Designing a minibinder against the amidohydrolase PncC

The binder covered an exposed β-strand of the nicotinamide-nucleotide amidohydrolase PncC, a stretch rich in histidine and other aromatic residues and bordered by helices and loops bearing charged side chains.

Target sequence: MLQQCCQLLENLQLKVAFIESASSGYLTSQFSIHKNSGADILLGGLVSYDPSIKVSILNINPKLIETYTAESPQVTEEMCKLGQTLFQQADLIVSCTGLLKSGGSETPEKPVGTFFICISYQERIYHYHYFLSGHPEQKLRTLTQKVSDAVVALLTSTTHTASP

Starting sequence of the 67-residue binder: NEKEPLSPEEEKEFEKQYKKLKKQMKNGEDPVVAGYVIPKNPSPEEEKRRNAQFRIDDKIMKAYAAQ

The binder's strand and adjoining loops, from Pro31 to Lys40, formed backbone hydrogen bonds along the target from Phe131 to Glu123, and its two helices added side-chain contacts. All structures and binding effects here were calculated rather than measured, and only experiments could confirm them. Each step mutated the parent sequence, meaning the best design so far, and only a higher-ranking variant replaced it.

Step 1 combined V37L and Y64S, and predicted binding was reduced. In the parent, the binder's strand residue Val37 lay against target Arg124 and Tyr126, while Tyr64 in its second helix touched target Phe131. The variant could not be placed reliably, so its contacts were unknown, though losing the aromatic ring at position 64 was a plausible cost.

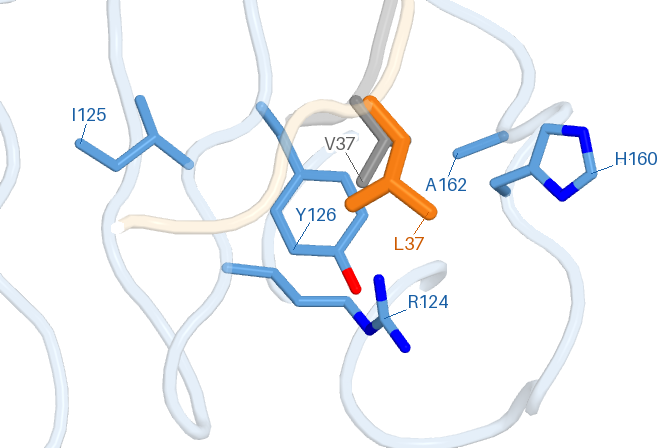
V37L is shown near target Arg124 and Tyr126, with the old side chain in gray, the new one in orange and target residues in blue. In every panel, a dashed line is a polar contact in that particular model; the text goes by what most predictions agree on, which may be fewer bonds.

With L21P and I38K, step 2 ranked far lower. Binder Leu21, in the first helix, had touched target Phe131, and the strand backbone at Ile38 had bonded to target Ile125. Again the model gave no trustworthy arrangement. Proline can break a helix, and lysine put a charge at a hydrophobic position, so either could have been responsible.

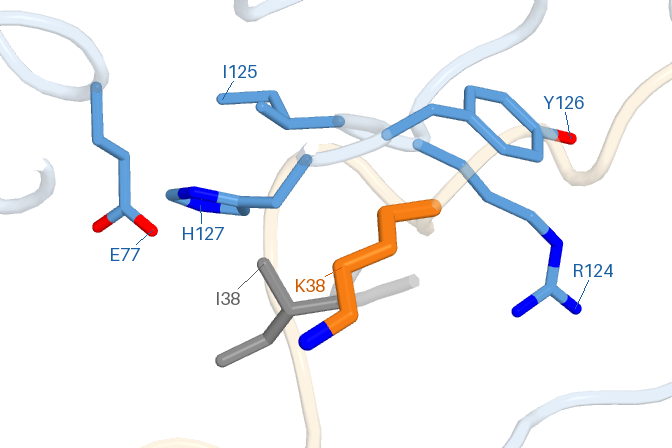
I38K is shown near target Glu77, Ile125 and His127, with the variant overlaid on the parent's pose.

Step 3 introduced V37A and K40Y, leaving predicted binding essentially unchanged. The smaller Ala37 kept target Tyr126 but lost Arg124. In the loop after the binder's strand, Tyr40 gave up lysine's hydrogen bond to target Gln84 but preserved those to Ser120 and the Glu123 backbone, apparently an adequate substitute.

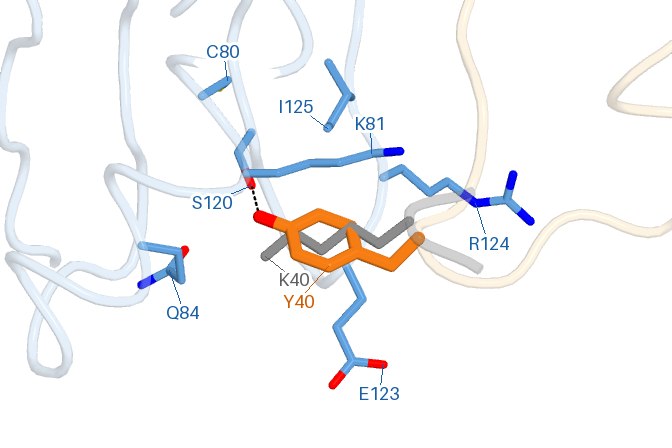
K40Y is shown among target Gln84, Ser120, Glu123 and Ile125.

V37M alone, in step 4, ranked about level with the parent sequence. Methionine rested against target Arg124 and Tyr126 just as valine had, suggesting that extra length offered little here.

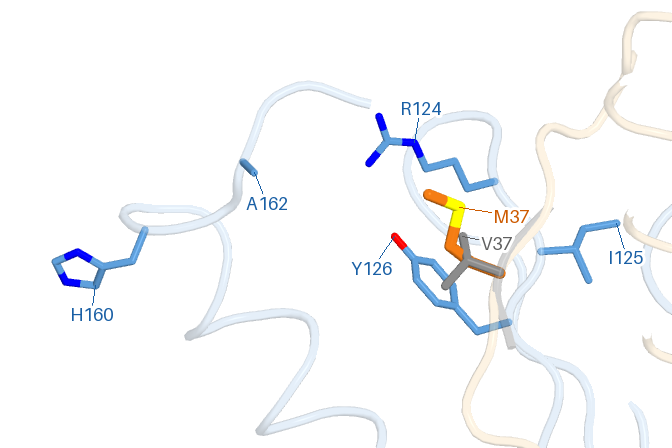
V37M is shown beside target Arg124 and Tyr126.

Step 5 paired K40M with R50E and made no appreciable difference to predicted binding. Met40 lost the hydrogen bonds to target Gln84 and Ser120 but kept the backbone bond to Glu123 and touched Lys81. In the binder's second helix, Glu50 replaced a salt bridge to target Glu77 with a like-charge approach. Arg50 had itself been close to the positive target Lys81, so relief of that repulsion may have compensated.

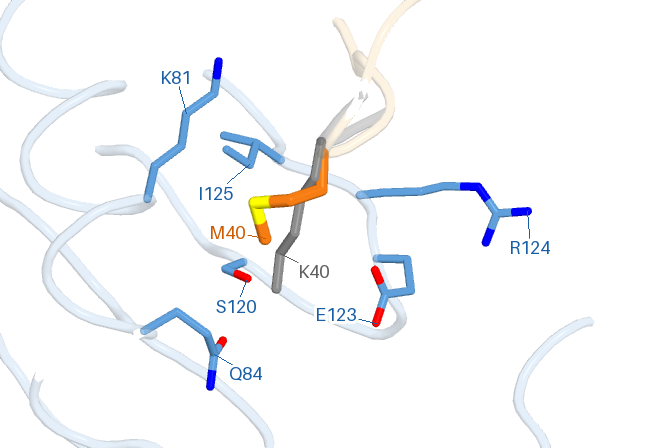
K40M is shown with target Lys81, Glu123 and Ile125.

For E2S and R49E in step 6, expected affinity was also about the same. Near the binder's N-terminus, Ser2 dropped glutamate's contact with target Tyr68, which thus seemed dispensable. Position 49, in the second helix, made no persistent contact with either charge.

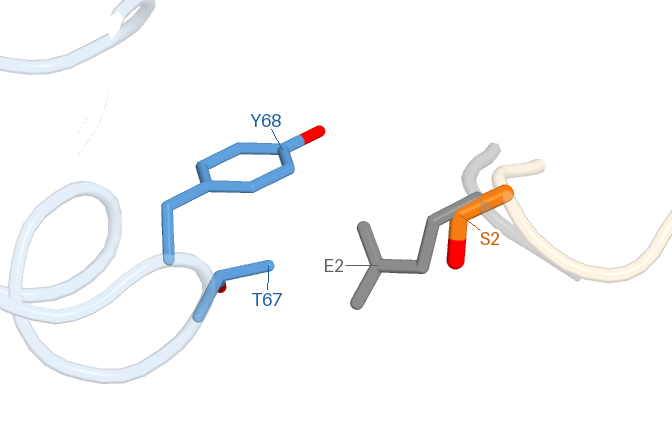
E2S is shown near target Thr67 and Tyr68.

Step 7 made the single mutation Y36F, and the variant was predicted to bind far more tightly. Both residues lay against target His127 and bonded to its backbone from the binder's strand. The differences appeared elsewhere: binder Met25 reached target Phe131, and Asp30 gained contact with target Thr142 and a backbone hydrogen bond to Lys146, while binder Val33, Asp57 and Met61 lost some packing. Removing the hydroxyl may have let the ring settle better in nonpolar surroundings, but its own contacts did not explain so large a gain. This variant became the parent sequence.

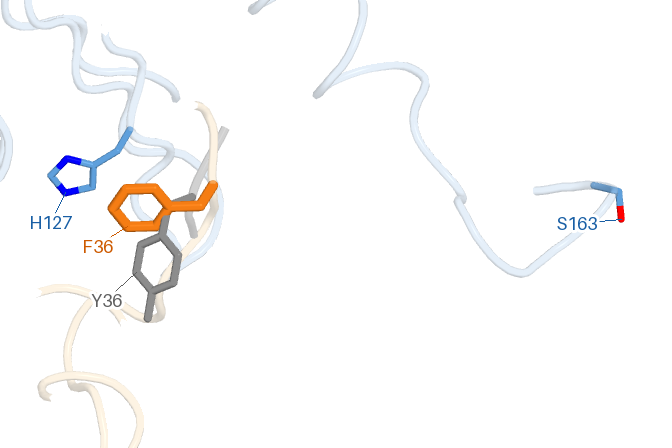
Y36F is shown with target His127 and Ser163.

Predicted binding fell sharply with I38E and D58K in step 8. Ile38 had nestled against target Ile125. Glutamate kept the backbone bond and added a hydrogen bond to target His127, but lost that hydrophobic contact and brought negative charge near target Glu77. Position 58, in the second helix, touched target Glu109 before and after. The contacts pointed toward I38E, although it was not tested alone.

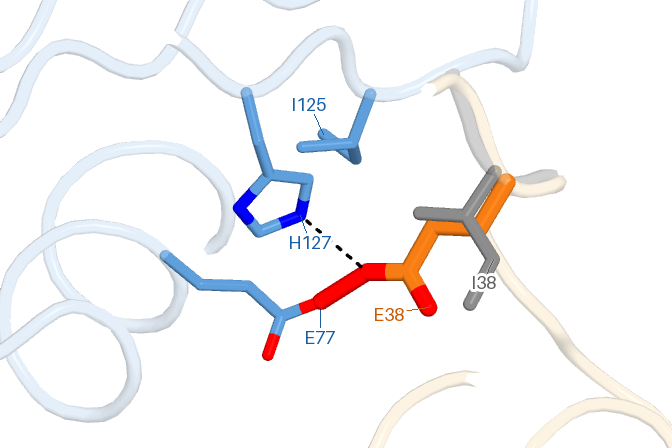
I38E is shown among target Glu77, Ile125 and His127.

Step 9, carrying F36D and K40R, was predicted to bind much more weakly. Asp36 retained the backbone bond to target His127 but had no ring to lay against it. Arg40 lost the hydrogen bonds to target Gln84 and Ser120 while gaining a salt bridge to Glu123 and a bond to the Lys81 backbone. These new polar contacts apparently could not make up for what was removed.

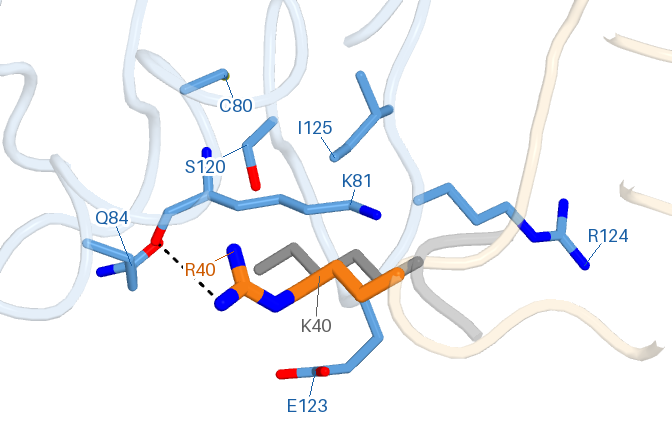
K40R is shown with target Lys81, Gln84 and Glu123.

In step 10, D30R and A34Q were expected to reduce affinity greatly. Asp30, in the loop before the binder's strand, had hydrogen-bonded to target Ser133 and Lys146. Arginine instead lay toward target Pro108 and Pro111, perhaps disfavored near the positive lysine. On the strand, Gln34 lost alanine's backbone bond to target His129, so both the loop and the strand pairing were disturbed.

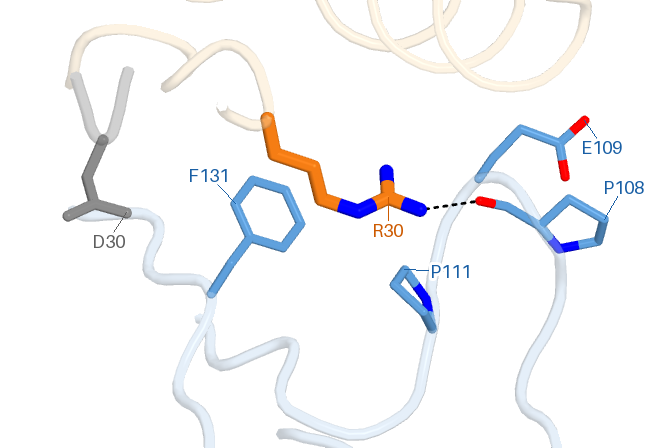
D30R is shown near target Pro108, Pro111 and Phe131, with the parent binder overlaid on the new pose.

Step 11 tested K40I by itself, and it ranked far lower. Isoleucine kept the backbone bond to target Glu123 and the nearby packing, but not the hydrogen bonds to Gln84 and Ser120. The binder's Met25 and Asp30 also lost the contacts gained in step 7. Methionine had given up the same hydrogen bonds without evident cost, albeit in an earlier parent and alongside R50E, so isoleucine's branching near the backbone may have been the difficulty.

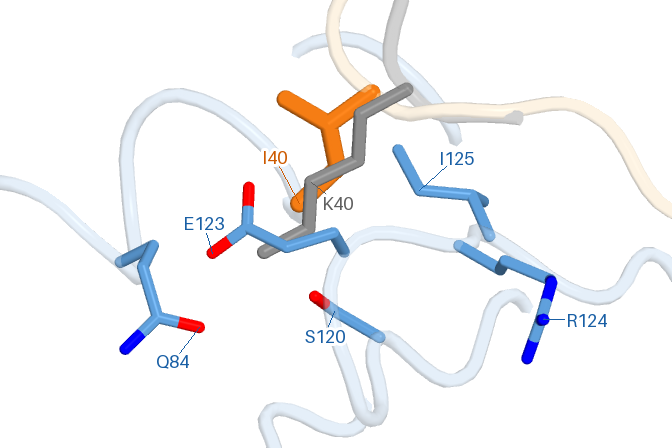
K40I is shown beside target Gln84, Ser120 and Glu123.

P31E and G35H together reduced predicted binding in step 12. Glu31 preserved the loop's backbone bond to target Phe131 but lost proline's nonpolar contact with it, and His35 on the strand now leaned on target Tyr128, which glycine had only grazed. Binder Tyr64 also left Phe131, and Lys62 lost its salt bridge to target Glu109. Poorer coverage of Phe131 was one possible cause.

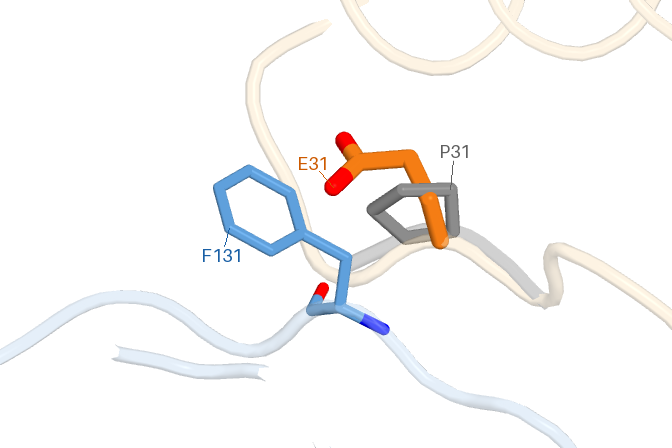
P31E is shown next to target Phe131.

Step 13 brought A34I and I38F, and the variant ranked far below the parent sequence. Ile34 lost the backbone bond to target His129, while Phe38 kept its backbone bond to target Ile125 but no longer packed against it. Both replacements were hydrophobic and larger, which suggested a problem of shape.

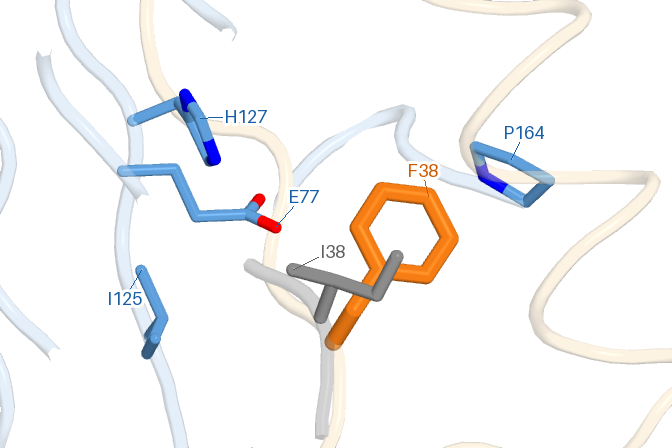
I38F is shown with target Glu77, Ile125 and His127.

After D30Q and V37S in step 14, predicted binding was effectively unchanged. Gln30 lost the bonds to target Ser133 but stayed against Lys146 and bonded to the Phe131 backbone. Ser37 hydrogen-bonded to target Arg124 and still touched Tyr126. Binder Ala34 lost its bond to target His129, a loss perhaps balanced by new contacts, including those of binder Leu21 and Val33 with Phe131. Neither mutation was kept.

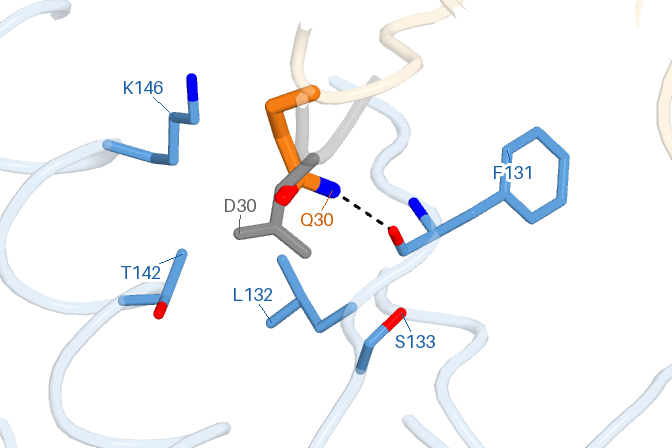
D30Q is shown near target Phe131, Ser133 and Lys146.

The A34N and F54D variant of step 15 was predicted to bind far more weakly. Asn34 only brushed the target strand, without alanine's bond to His129. Phe54, in the second helix, had covered target Pro73, Gln74 and His127, whereas aspartate offered just a hydrogen bond to Gln74. Looser strand pairing and the missing ring could both have contributed.

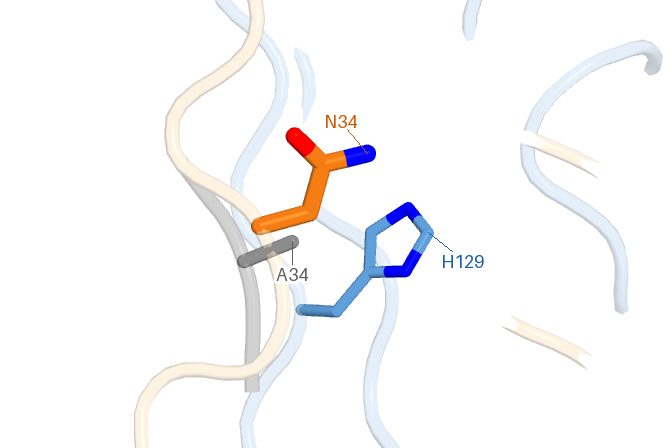
A34N is shown beside target His129.

Step 16 combined L21F and V32Q, and predicted binding was improved. Leu21 had no lasting target contact in this parent, but the larger phenylalanine reached from the first helix to target Phe131. In the loop, Gln32 lay against target Tyr130 as valine had. The added aromatic contact was an appealing explanation, though neither mutation was isolated. Both were carried forward.

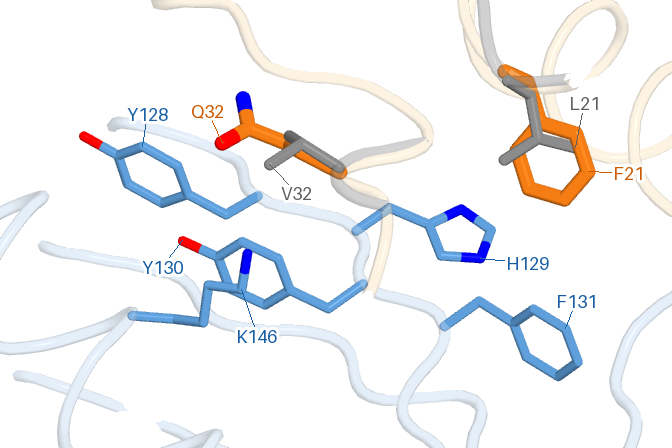
V32Q and L21F are shown with target Tyr130 and Phe131.

In step 17, E2P and A34S were expected to enhance affinity, and both were kept. Pro2 gave up the contact with target Tyr68. Ser34 maintained the backbone bond to target His129, and binder Asp57 now touched and hydrogen-bonded to that histidine. Serine was probably small enough to preserve the strand pairing, but the gain could not be assigned to either mutation alone.

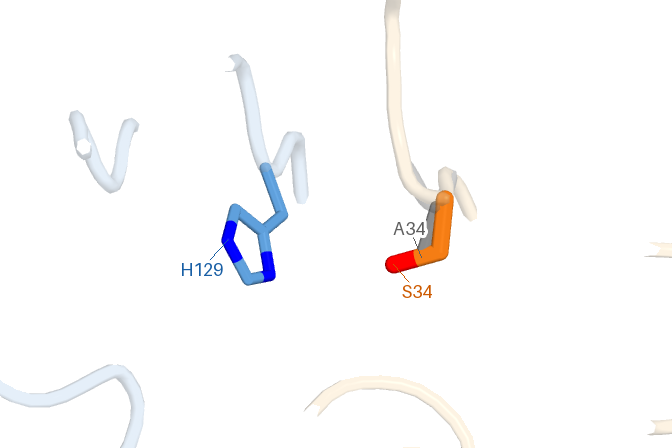
A34S is shown next to target His129.

The best design overall therefore carried E2P, L21F, V32Q, A34S and Y36F. It ranked far higher than the start, and its interface was modelled with confidence.

Final sequence: NPKEPLSPEEEKEFEKQYKKFKKQMKNGEDPQVSGFVIPKNPSPEEEKRRNAQFRIDDKIMKAYAAQ

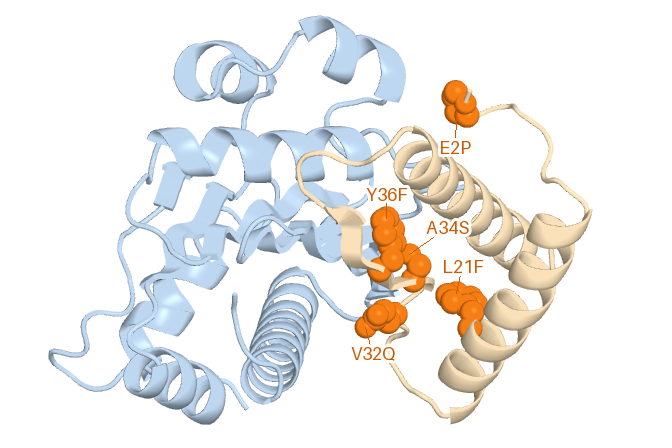
The whole final complex is shown with the target in pale blue, the binder in pale orange and side chains that differ from the start as orange spheres.

Taken together, the predictions favored a binder whose backbone paired with target Glu123, Ile125, His127, His129 and Phe131, through binder positions 40, 38, 36, 34, 33 and 31. They preferred phenylalanine to tyrosine at 36, the clearest single gain. Mostly on the evidence of paired mutations, they also favored isoleucine at 38, a small residue at 34, and aspartate or glutamine at 30. Nonpolar cover completed the modelled interface, with binder Phe21, Met25, Pro31, Met61 and Tyr64 around target Phe131, and binder Phe54 over target Pro73 and His127.

Position 37 accepted varied side chains, and position 40 accepted lysine or, in the starting background, tyrosine or methionine. The predictions argued against isoleucine at 40 and, less directly, against larger residues at 34, charge or an aromatic ring at 38, arginine at 30, proline in the first helix, and acidic residues in place of the rings at 31, 36 and 54.